Designing a minibinder against a lasso peptide B2 protein

The target is a lasso peptide biosynthesis B2 protein from Sphingomonadales, a member of a family of proteases that cut the leader from a precursor peptide.

Target sequence: MLARPFNVIRKLLGGARWAFEATIMLAAARFLIKFVPFRYWRKWLGDVAESSGPFHQNEKLDPDRARFVGIWVRRAAGKVPFDAVCLPQAMAGRWMLKRRGLAGRITIGARANDDDRNALFHAWLMHGDQCLTGQHERDTYKAFVRSEPQS

Starting binder, 63 residues in four helices: MTVEEIEEMFAKMSDDELKEYFKKLIESLEKSGNKEDLFQLKQFGGPENLFFMIRDVIRQVQQ

Co-folded model of the target and the binder:
């Protein structure tokens, strides 16, 4: 009986920590994008052209924890008073994954607007085959990825 | 234009052409009043950020 109240409290405190972390990471990402020249934060996008394959030896796949990162980033993005759309969400999520030793790849894509040569761009965060942020309309964009040679 | 042609288009552009492309793209969206697309693009920063980001991404693809 006593264990149930403590489990609920721990669950609520865990959620608050996730929400706070996601909010701070979104704010940091939005600040970099808006006020800092790209050359200073480009490194935090990682290798965006990697199409597939395992990440470095020190990065792990953990679908359940990665899913939680995605959930909390998207929840925080809906509640912050600044615009936190595809790129800020991907950056925030990748930092949260990296802090946990988990693999995270940001992919950048483009599509043509129906009206003309107007290109639109999208960014999404992958953990293995799982899309954590930026899933909306992802399949309508051409990802900028290297072609994999056939052996 | 198809999505497959986008990568080739950017890869063929010189630095000056790509900078001009993003300037014209944003000006066109502002002129037409297409606030949705303009908002989407500005989430990546301004034309300078877009230029450097796309240039960097294309370099990575070509490696």
């Amino acid at each position: 009986m006593l264990a149930r109240p403590f489990n609920v409290i721990r669950k609520l405190l865990g959620g608050a920590r996730w929400a706070f972390e996601a909010t701070i990471m979104l704010a940091a990402a939005r600040f970099l994008i808006k006020f800092v020249p790209f050359r200073y934060w480009r490194k935090w996008l990682g290798d965006v052209a990697e199409s597939s394959g395992p990440f470095h030896q020190n990065e792990k796949l953990d679908p359940d924890r990665a899913r939680f990162v995605g959930i909390w980033v998207r929840r925080a993005a809906g509640k912050v008073p600044f615009d936190a759309v595809c790129l800020p969400q991907a950056m925030a999520g990748r930092w949260m994954l990296k802090r946990r030793g988990l693999a995270g790849r940001i992919t950048i894509g483009a599509r043509a607007n129906d009206d003309d040569r107007n290109a639109l761009f999208h960014a999404w965060l992958m953990h293995g085959d799982q899309c954590l942020t930026g899933q909306h309309e992802r399949d309508t964009y051409k990802a900028f990825v290297r072609s994999e040679p056939q052996s | 234009m198809t999505v497959e042609e986008i990568e080739e288009m950017f890869a063929k552009m010189s630095d000056d052409e790509l900078k001009e492309y993003f300037k014209k793209l944003i000006e066109s969206l502002e002129k037409s009043g297409n606030k949705e697309d303009l908002f989407q693009l500005k989430q990546f920063g301004g034309p300078e950020n877009l230029f450097f980001m796309i240039r960097d991404v294309i370099r990575q693809v070509q490696q």

The site spans target strand residues A119 to H122, a loop carrying K142, F144 and V145, and a mostly helical patch around I33, F38 and R42. All structures and effects on binding here are computed predictions, not measurements. Each mutant is made from the current lead and compared with it, beginning with the starting binder.

Are F22M, F52Y and V61A worth making in the binder?

Prediction: Probably not; binding is expected to fall. Binder M22 loses the phenylalanine's contact with target F121, and Y52 only grazes target F38. A61 trades nonpolar contact with target F144 and V145 for backbone hydrogen bonding to S147. Thinner packing may explain the fall, but no single substitution can be blamed.

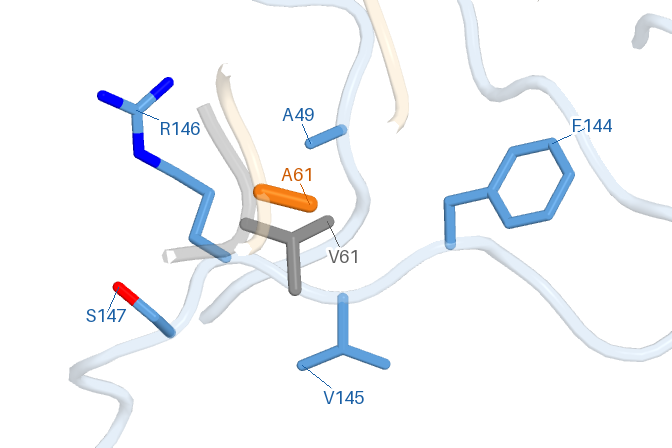
V61A near target F144, V145 and S147, with the old side chain gray, the new one orange and target residues blue. These views use one predicted model apiece and draw its polar contacts as dashes; some don't hold up in repeat predictions, and the text doesn't count them.

Do E7L, G45P and F52Y raise binding?

Prediction: They don't; modelled binding is flat. Binder L7 still lies against target F144 but cannot keep the glutamate's salt bridge to K142. P45 gains contact with target I33 and W41, while Y52 loosens from F38. Gains and losses may cancel, and the lead stands.

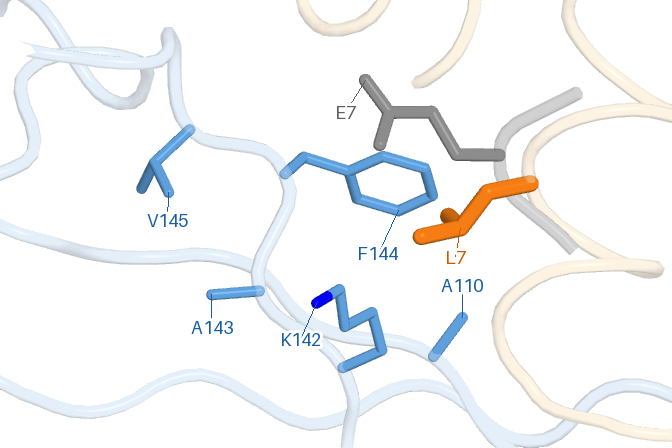
E7L beside target K142 and F144.

Do L25I, N49L and L50H make this a better binder?

Prediction: No, a worse one is expected. Binder I25 keeps its contact with target N118. L49 rests against target I33 and F38, but lacks the amide that hydrogen-bonds to the I33 backbone. The more polar H50 loses leucine's contact with target F121. Either loss could matter, and the mutant is dropped.

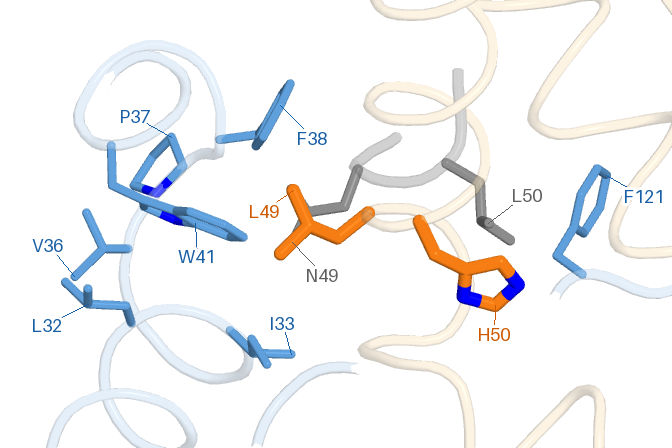
N49L and L50H with target I33, F38 and F121.

Is the pair V3S and G46P worth adding?

Prediction: Probably, yes; a gain in binding is predicted. The smaller binder S3 keeps contact with target K142 and gives up R111. P46 brushes target I33 and K34, where glycine has no stable partner. These contacts explain little, though proline may help by stiffening its loop. Both substitutions enter the current lead.

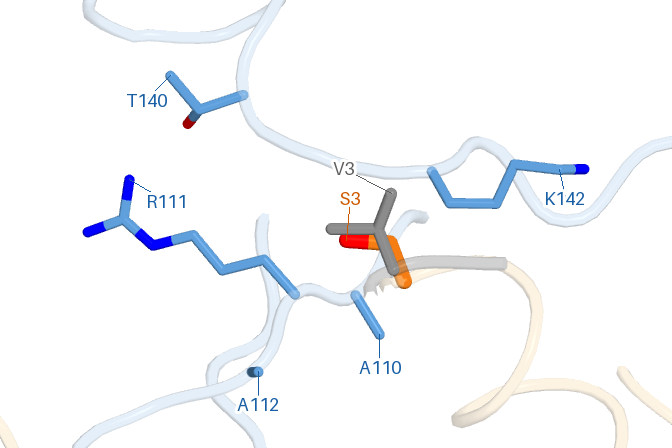
V3S near target R111 and K142.

Does S3K raise binding?

Prediction: It does, as modelled. Binder K3 still meets target K142 and now also reaches V145, hydrogen-bonding to its backbone. Lysine's length and terminal amine plausibly suit this loop. Elsewhere, binder M1 gains hydrogen bonds to target A112 and D114, while binder E7 loses its salt bridge, so the benefit may be partly indirect. S3K is carried forward.

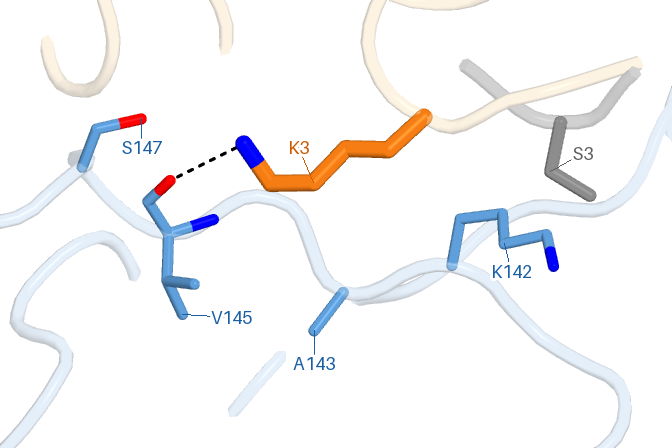
S3K near target K142 and V145, with the old binder laid onto the new pose.

Would E7M, F52Y and V61A be worthwhile?

Prediction: Not for binding; no change is expected. Binder M7 adds contact with target K142 to that with F144. Y52 stays against target F38, and A61, though smaller, still meets target F144 and V145. Binder M1 loses its new hydrogen bonds. The current lead is unchanged.

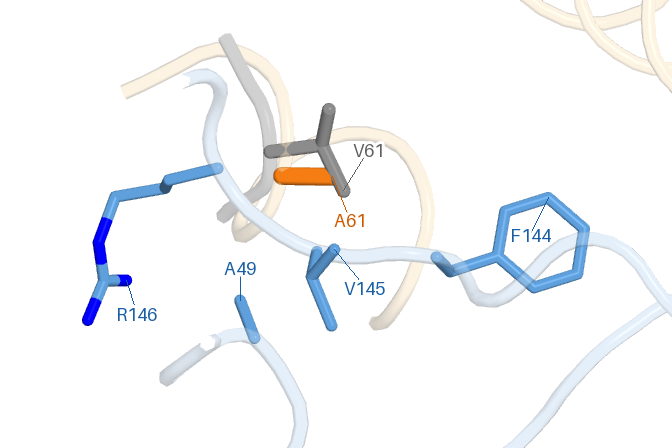
V61A beside target F144 and V145.

Do K3Q, F52L and V61P strengthen binding?

Prediction: They don't; predicted binding drops sharply. Binder Q3 keeps target K142 but loses V145 and its backbone hydrogen bond. L52 still touches target F38, whereas P61 loses target F144 and V145. Proline lacks a backbone NH and may distort the end of helix 4, though its share of the drop is unknown. None is kept.

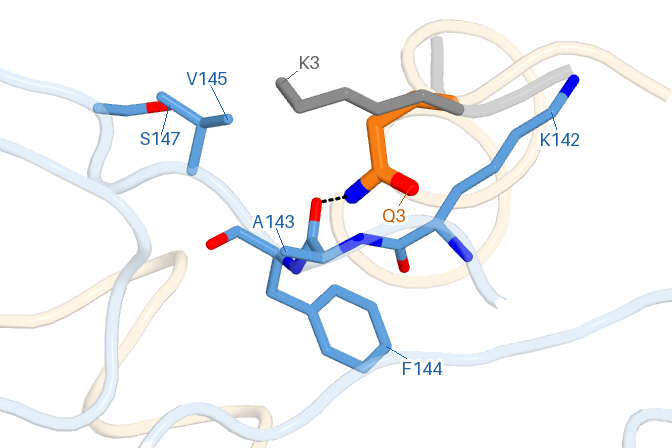
K3Q near target K142 and V145.

Does E7M alone make a better binder?

Prediction: No, it is expected to be no different. Methionine's flexible, nonpolar chain touches target K142 as well as F144, and binder K3 gains a hydrogen bond to the backbone of target D139. Losing the binder M1 hydrogen bonds may offset this. The lead keeps E7.

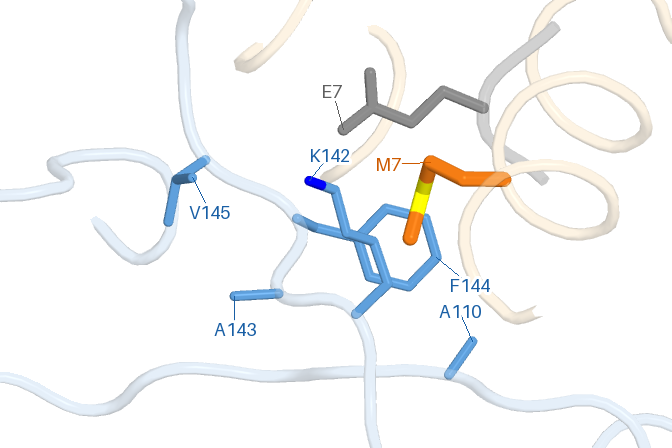
E7M beside target K142 and F144.

Are F22Y and N49S worth making?

Prediction: Probably not; binding is predicted to fall steeply. Binder Y22, with its added hydroxyl, no longer holds against target F121. The short S49 loses the hydrogen bond to the target I33 backbone and only skims V36 to F38 and W41. As with N49L, a lost backbone bond accompanies a decline, but neither mutant isolates it. Both substitutions are discarded.

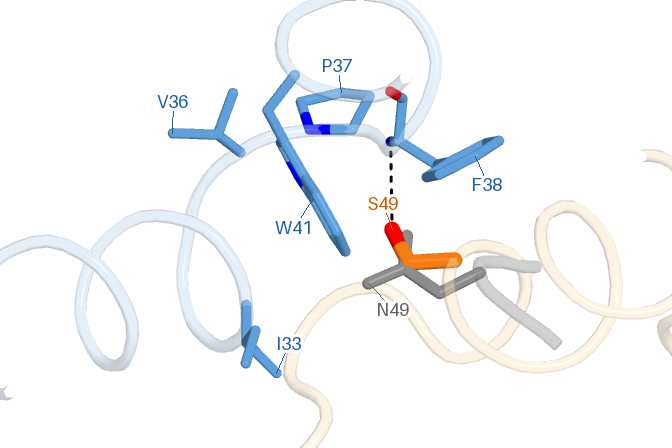
N49S among target I33, V36, P37, F38 and W41.

Do F22I and D37T raise binding?

Prediction: They don't; computed binding stays level. Binder T37 touches target L120 as the aspartate does. I22 loses contact with target F121, which suggests that this contact is dispensable and shifts suspicion in the previous mutant toward N49S. The current lead stays.

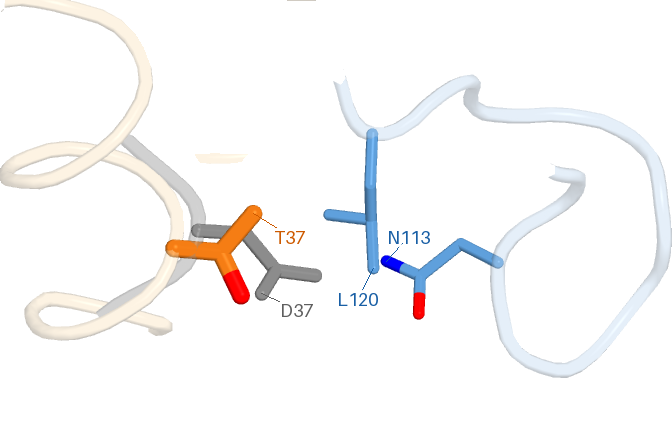
D37T beside target N113 and L120.

Do E7M, M53L and V61A make this a better binder?

Prediction: Yes, stronger binding is expected. Binder L53 keeps target F38 and exchanges I108 for W41. M7 again adds target K142, and A61 retains F144 and V145. Since E7M and V61A bring no gain alongside F52Y, M53L is the likeliest contributor, perhaps because branched leucine fits these aromatic rings well. All three join the current lead.

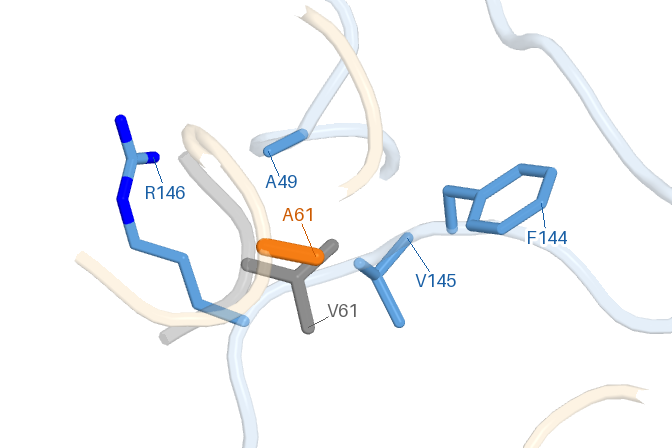
V61A near target A49, F144 and V145.

Is F52Y worth making by itself?

Prediction: Not for binding; no change is predicted. Either ring lies against target F38, so the hydroxyl seems to add nothing. Binder Q40 loses its hydrogen bond to the target F121 backbone without evident cost. The lead keeps F52.

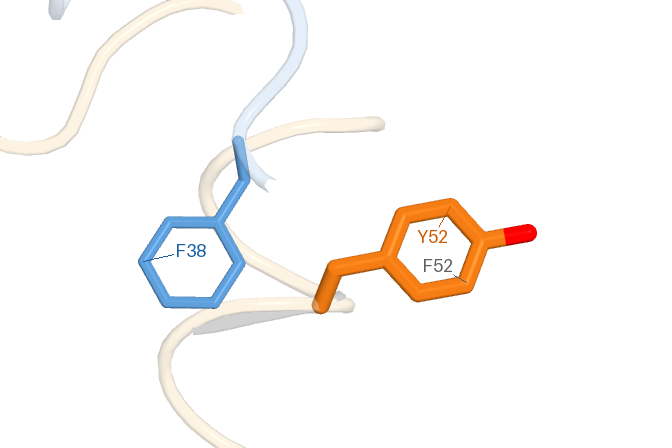
F52Y beside target F38.

Does F22M alone raise binding?

Prediction: It doesn't; modelled binding is unchanged. Here binder M22 maintains the contact with target F121, suggesting that a flexible nonpolar chain can stand in for the ring. The substitution is not adopted.

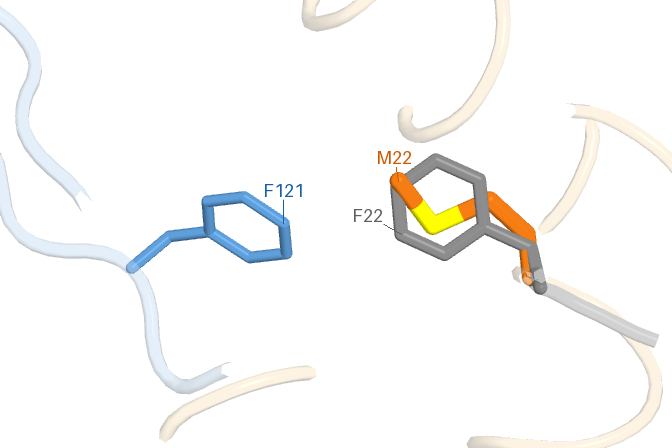
F22M beside target F121.

Do F39H and Q40I improve the binder?

Prediction: No, weaker binding is expected. Binder H39 keeps target D83 but loses nonpolar V85. I40 scarcely reaches target L120, and its side chain cannot replace glutamine's hydrogen bond to the F121 backbone. That bond also vanishes harmlessly with F52Y, so the lost packing may matter too. Neither is kept.

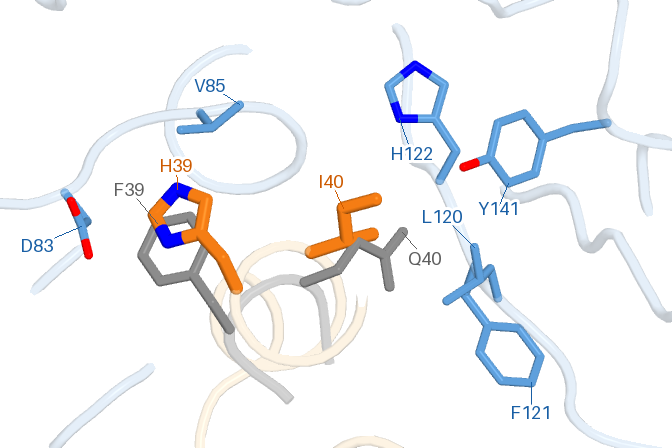
F39H and Q40I with target D83, V85, L120 and F121.

Would I6L be worthwhile?

Prediction: Not for binding, which is expected to hold steady. Binder L6 keeps target R111 and A119 and swaps A112 for A110. This spot appears to accept either isomer, and the lead retains I6.

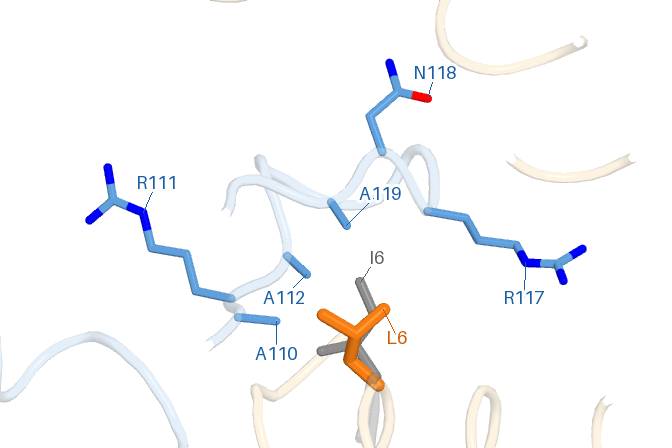
I6L among target A110, R111, A112 and A119.

Do Y21F and F52H raise binding?

Prediction: They don't; they lower predicted binding. Binder F21 still touches target A119 but, lacking the hydroxyl, loses the hydrogen bonds to the R117 and A119 backbone. H52 stays against target F38. The missing bonds are a plausible cause, although histidine's polarity could contribute. The mutant is set aside.

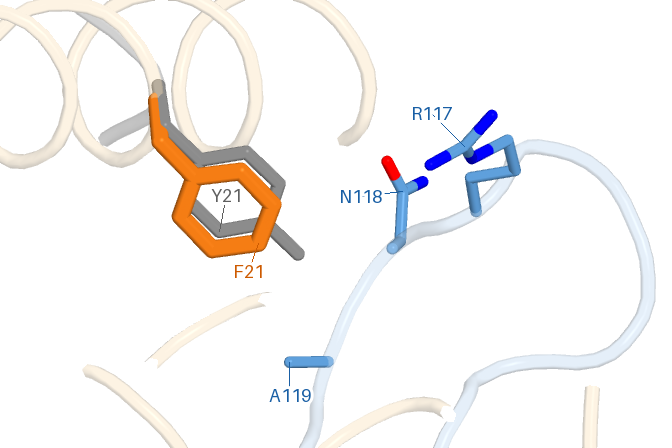
Y21F beside target R117, N118 and A119.

The best design carries V3K, E7M, G46P, M53L and V61A relative to the start. It is predicted to bind far better, and its interface is modelled with confidence.

Final sequence: MTKEEIMEMFAKMSDDELKEYFKKLIESLEKSGNKEDLFQLKQFGPPENLFFLIRDVIRQAQQ

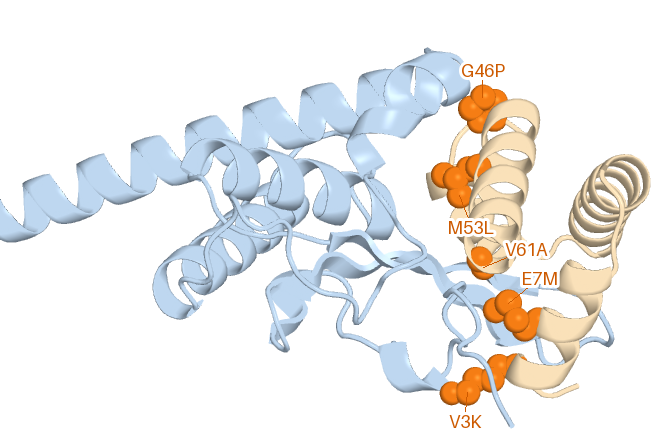
The final complex, with the target pale blue, the binder pale orange and side chains that differ from the start as orange spheres.

The predictions favor nonpolar cover for the target's aromatic residues: binder F10, L41, F44 and I54 around target F121, binder F10, V57 and I58 on target F144, and leucine at binder position 53 against target F38 and W41. They also favor polar side chains that reach the target's backbone. Lysine at binder position 3 has the most direct support, while the case for Y21, Q40 and N49, as for nonpolar F39 and the loop's P46, rests on combined substitutions.

Binder positions 6, 7, 22 and 52 appear to tolerate leucine, methionine, methionine and tyrosine, respectively. With the caution that these changes come in groups, the predictions disfavor removing or shortening the hydrogen-bonding side chains, putting histidine at nonpolar binder positions 39, 50 or 52, and placing proline at position 61.